# A minibinder at the helices and loops of NinG

The starting design is a 63-residue helical minibinder that lays its first two helices, and the loop between them, against a Pasteurellaceae protein of the bacteriophage lambda NinG family. All the structures and binding effects described here are computed, and none has been measured.

Target sequence, possibly a single domain of the protein: MLNKVRSKKCKICENEFTPRNSLQKCCSMECALIFAKQSKAEAEQKANNKRKKAFKEENKTLNALTQEAQAAVNKYIRLRDEGKTCISCGVPLVREGFGGGFDAGHYRSRGSAPHLRFYTLNIAGQCKRCNRYFGGNYQQFRLGLIERLGVEKVEAIEKDQRARHYSKEDLRRIKQIFNKKCKLLEKRKGLF

Starting binder sequence: MEELTEEEEYQQNMLNFFLSLIFDDIDLFSNEEDFELYIENAEYLAKKSGFSSFYERFKSRFL

Much of the site lies along a target helix running from about Glu169 to Arg188. The binder's first helix sets Phe18, Leu21 and Ile22 against the target's Ile174, Phe178 and Ile177, respectively, and also reaches neighbouring loops. In the binder's connecting loop, Asp25 hydrogen-bonds to the target's Tyr76, while Leu28 and Phe29 meet the target's Leu184. The binder's second helix then runs back past the target's Lys180, Arg173 and Asp170.

## The second helix and the connecting loop

The first variant, N41Y in the second helix, scores level with the starting design. Asn41 hydrogen-bonds to the target's Arg173 and rests against it and Ile177. Tyrosine keeps both neighbours but bonds to the target's Asp170 instead, and the binder's Tyr44 and Lys48 lose their own links to that carboxylate. This looks like a trade of partners with no net gain, and Asn41 stays.

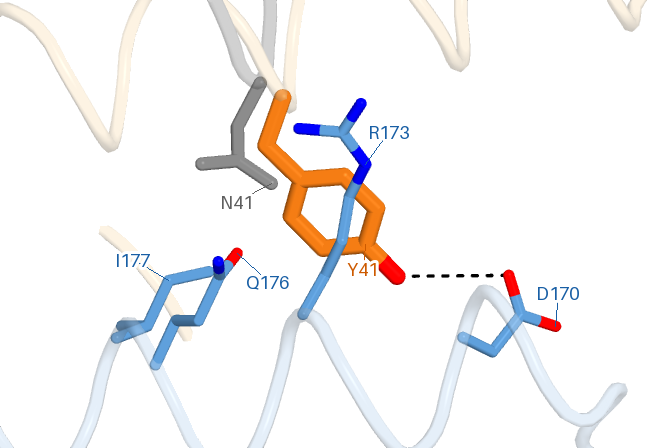
N41Y, with the old side chain in gray, the new one in orange, and the target's Asp170, Arg173, Gln176 and Ile177 in blue. Dashes in these pictures mark polar contacts in a single prediction; some don't hold up in repeat predictions, and the text doesn't count them.

In the loop, L28G is predicted to stabilize the complex greatly. Leu28 lies against the target's Leu184, Leu185 and Arg188, whereas glycine only grazes Arg188. The binder shifts, however: its Phe18 reaches the target's Arg173, and its Ile22 and Asp24 gain backbone hydrogen bonds to the target's Lys181 and Thr120, respectively. Some second-helix contacts go, including the salt bridge from Asp34 to the target's Lys180. Glycine's small size and backbone freedom may let the binder settle into a better overall fit. This becomes the best design so far, and Gly28 is carried forward.

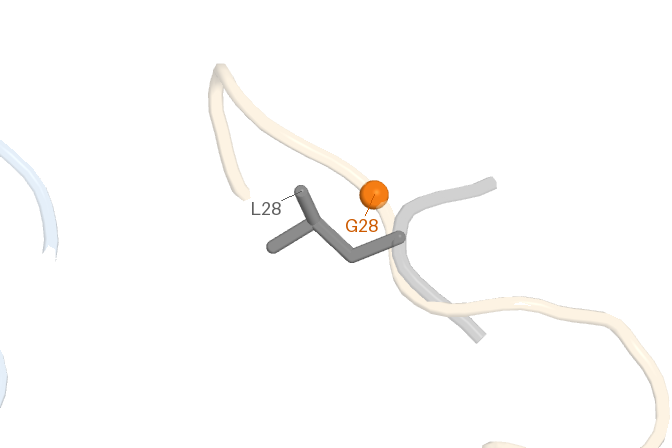
L28G, with the old binder laid onto the new pose and no target residue near enough to draw.

Next door, F29L leaves predicted binding about the same. In the shifted pose, Phe29 sits among the target's Tyr76, Lys181, Leu184 and Leu185, and leucine keeps all but Tyr76. A smaller hydrophobic side chain seems adequate for this patch, but it offers no advantage, so Phe29 is retained.

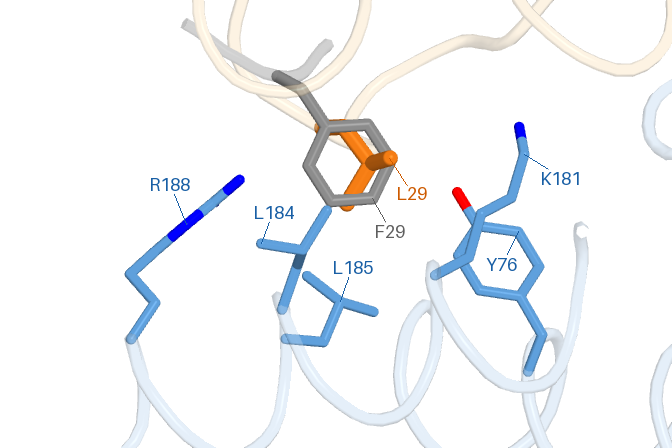
F29L beside the target's Tyr76, Lys181, Leu184, Leu185 and Arg188.

The calculation neither favors nor disfavors E40G, in the second helix. Glu40 leans on the target's Lys180 and forms a salt bridge with it, while glycine just brushes the target's Arg173 and Gln176. The bridge apparently adds little, as is common when water competes for both charges. The swap is not kept.

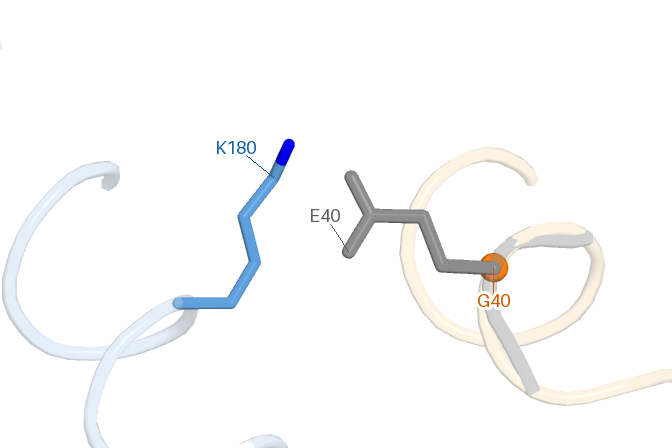
E40G and the target's Lys180.

Shortening the same side chain with E40D also scores about even with the best design so far. Aspartate preserves the salt bridge to the target's Lys180 and adds a backbone hydrogen bond to its Arg173. Since even glycine is tolerated here, it makes sense that the acid's length matters little. Glu40 remains.

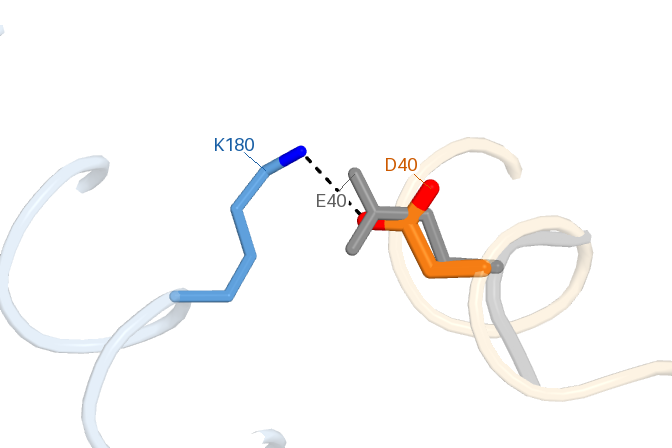
E40D and the target's Lys180.

## The faces of the binder's helices

L21A, in the first helix, is predicted to bind worse. Leu21 reaches into a hydrophobic cluster formed by the target's Phe118, Tyr119, Ile174 and Phe178. Alanine holds only Phe178, along with the backbone hydrogen bond to the target's Lys181. The binder's Phe17 picks up the target's Phe118 and Ile174 but lets go of Tyr119, and that rearrangement probably cannot replace the missing bulk. Leucine stays.

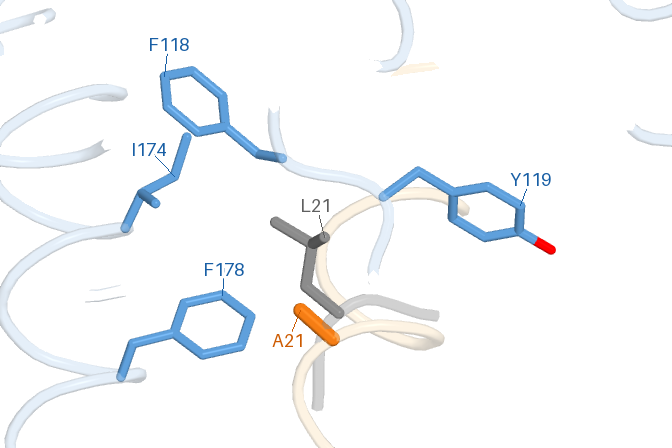
L21A among the target's Phe118, Tyr119, Ile174 and Phe178.

The second-helix variant Y44G scores far below the best design so far. Tyr44 lies against the target's Glu169 and Arg173 and hydrogen-bonds to its Asp170, whereas glycine makes no lasting contact. The effect spreads to the binder's Leu21, which loses the target's Phe118 and Ile174. The ring may therefore help seat the whole binder, and glycine may also weaken the helix. The swap is dropped.

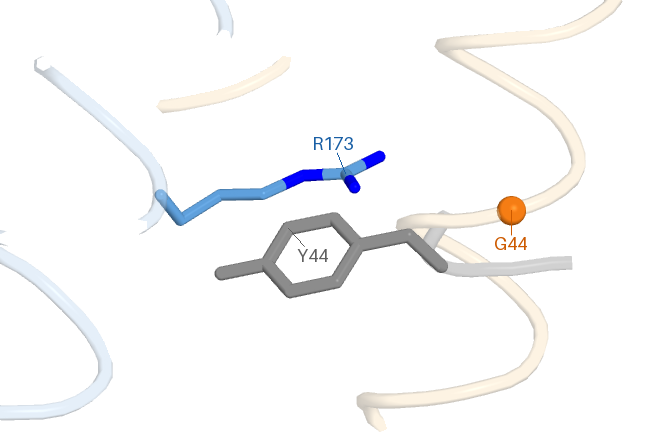
Y44G near the target's Arg173, with the old binder laid onto the new pose.

S53D, in the third helix, makes no appreciable difference to predicted binding. Neither serine nor aspartate engages the target steadily, so the added charge has no obvious partner there. The design keeps Ser53.

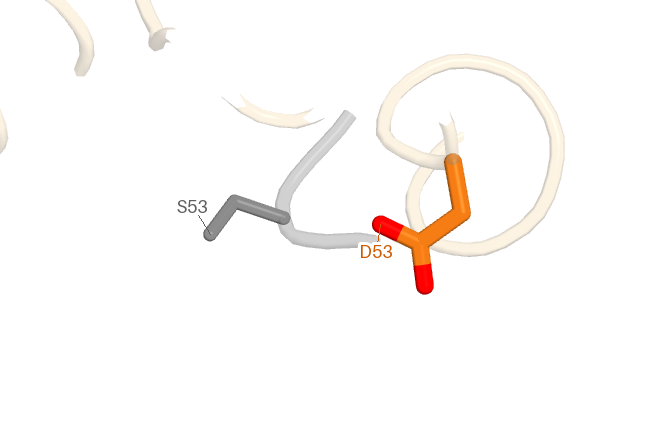
S53D, with the old binder superposed on the new pose and no target residue close enough to show.

Back in the first helix, F18L is strongly disfavored by the calculation. Phe18 spans the target's Asp170, Arg173, Ile174 and Ile177, but leucine reaches only Ile174. The salt bridge from the binder's Lys47 to the target's Glu169 also disappears. The broad ring seems necessary to cover successive turns of the target helix, and it is retained. The same exchange is neutral at binder position 29, where leucine preserves most of the contacts, so how conservative a swap is depends on its surroundings.

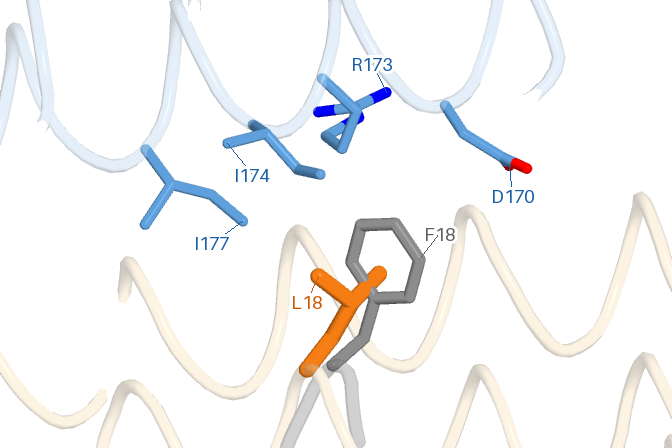
F18L against the target's Asp170, Arg173, Ile174 and Ile177.

## Polar contacts of the loop and second helix

The loop swap D25T is predicted to destabilize the complex severely. In the best design so far, Asp25 hydrogen-bonds to the target's Tyr76 and Thr120 and forms a salt bridge with its Arg80. With threonine, the binder cannot be placed reliably, so there are no new contacts to interpret. Threonine can hydrogen-bond, but it is neutral and branched, and presumably cannot satisfy those partners as a carboxylate does. Asp25 stays.

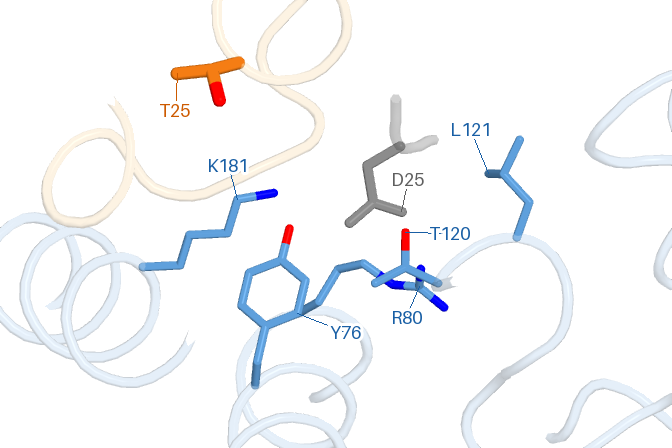
The D25T variant laid onto the earlier design's pose, with the target's Tyr76, Arg80, Thr120, Leu121 and Lys181.

With E40W, the design scores much as before. Tryptophan gives up glutamate's salt bridge to the target's Lys180 and rests on its Gln176 instead. Glycine, aspartate and a large aromatic all do about as well as glutamate, which suggests a permissive spot at the rim of the interface. The swap is not adopted.

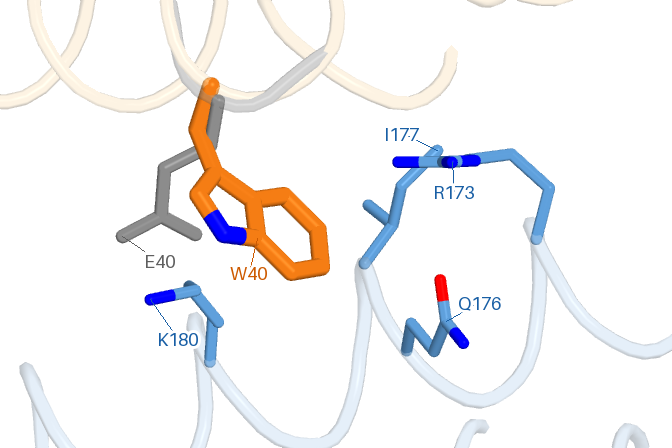
E40W alongside the target's Arg173, Gln176, Ile177 and Lys180.

Y44D is predicted to bind far worse. Aspartate forms a salt bridge with the target's Arg173, but it loses tyrosine's contacts with the target's Glu169 and Asp170 and brings a negative charge near those acids. As with glycine here, the binder's Leu21 comes away from the target's Phe118 and Ile174. The missing ring is the likely common cause, and a new ion pair does not make up for it. Tyr44 is kept.

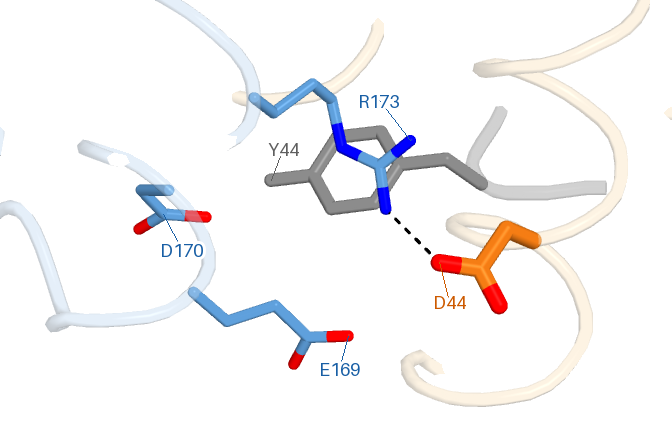
Y44D facing the target's Glu169, Asp170 and Arg173.

The calculation heavily disfavors D25L. Leucine is roughly aspartate's shape, but its side chain can neither hydrogen-bond to the target's Tyr76 and Thr120 nor pair with its Arg80. Once again the binder's placement is too uncertain to read. Taken with the threonine result, this points to the carboxylate as the important feature, and Asp25 remains.

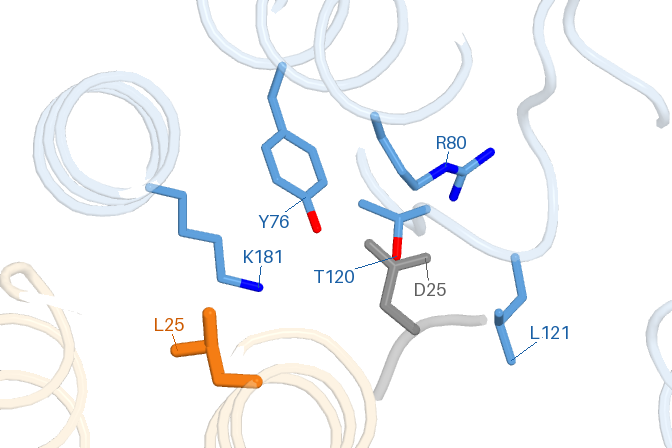
The D25L variant superposed on the earlier design's pose, with the target's Tyr76, Arg80, Thr120, Leu121 and Lys181.

## Along the first and second helices

N16D, in the first helix, scores above the best design so far. Neither asparagine nor aspartate has a persistent contact with the target, and elsewhere the binder's Phe17 and Asp27 lose touch with the target's Tyr119 and Arg80, respectively. The contacts do not explain the gain. Longer-range attraction to this lysine- and arginine-rich target is possible, although the same added charge makes no difference at binder position 53. Asp16 is carried forward with Gly28.

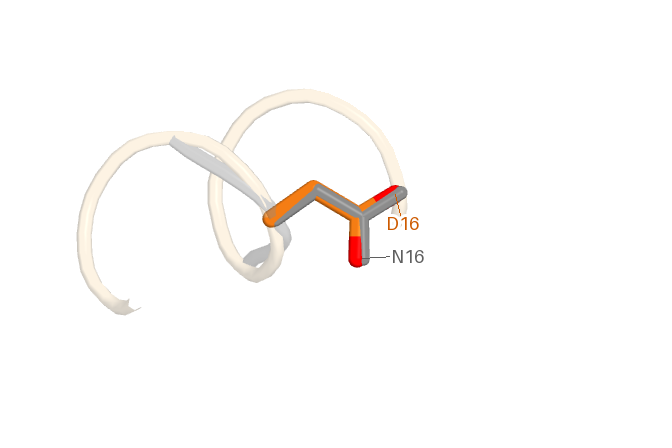
N16D, with no target residue near enough to draw.

On this new background, Y44F is predicted to bind about equally well. Phenylalanine still lies against the target's Glu169 and Arg173, but lacks the hydrogen bond to its Asp170. Set beside the glycine and aspartate variants, this suggests that the ring does the work and the hydroxyl is dispensable. With nothing gained, tyrosine stays.

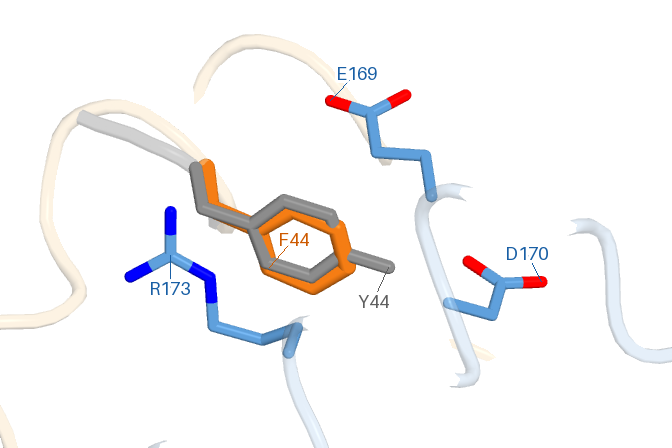
Y44F facing the target's Glu169, Asp170 and Arg173.

I22K, near the end of the first helix, is predicted to destabilize the complex sharply. Ile22 sits against the target's Ile177 and makes a backbone hydrogen bond to its Lys181. Lysine loses both interactions and only skims Lys181, while the binder's Leu21 loses the target's Phe118 and Ile174. A positive charge is probably a poor match for a hydrophobic surface bordered by another lysine. The swap is discarded.

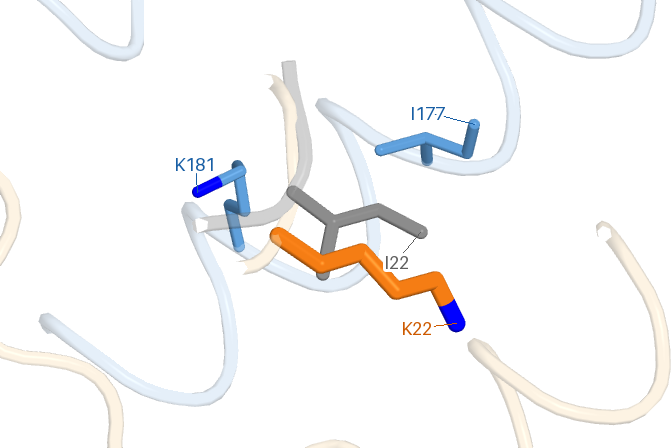
I22K beside the target's Ile177 and Lys181.

## The interface as a whole

The best design overall is N16D/L28G, which is predicted to bind far better than the starting design and has a confidently modelled interface.

Final binder sequence: MEELTEEEEYQQNMLDFFLSLIFDDIDGFSNEEDFELYIENAEYLAKKSGFSSFYERFKSRFL

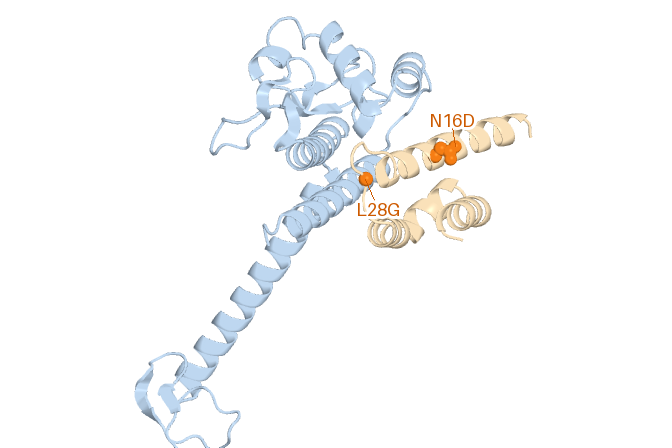
The final complex, with the target in pale blue, the binder in pale orange and the N16D/L28G changes as orange spheres.

Against this target, the predictions favor a hydrophobic first-helix face covering the target's Phe118, Ile174, Ile177 and Phe178. On the binder, that means a broad aromatic at position 18, leucine's bulk at 21 and a nonpolar side chain such as isoleucine at 22. They also favor a carboxylate at binder position 25, facing the target's Tyr76, Arg80 and Thr120, and a tyrosine or phenylalanine ring at 44, against the target's Glu169 and Arg173.

Elsewhere on the binder, glycine is strongly preferred to leucine at 28, and aspartate is preferred to asparagine at 16, though neither holds the target directly. Position 40 is permissive, and 29, 41 and 53 each tolerate the one alternative tried. The predictions argue against shrinking 18 or 21, putting lysine at 22, replacing the acid at 25 with a neutral side chain, or giving up the ring at 44, even in exchange for a salt bridge.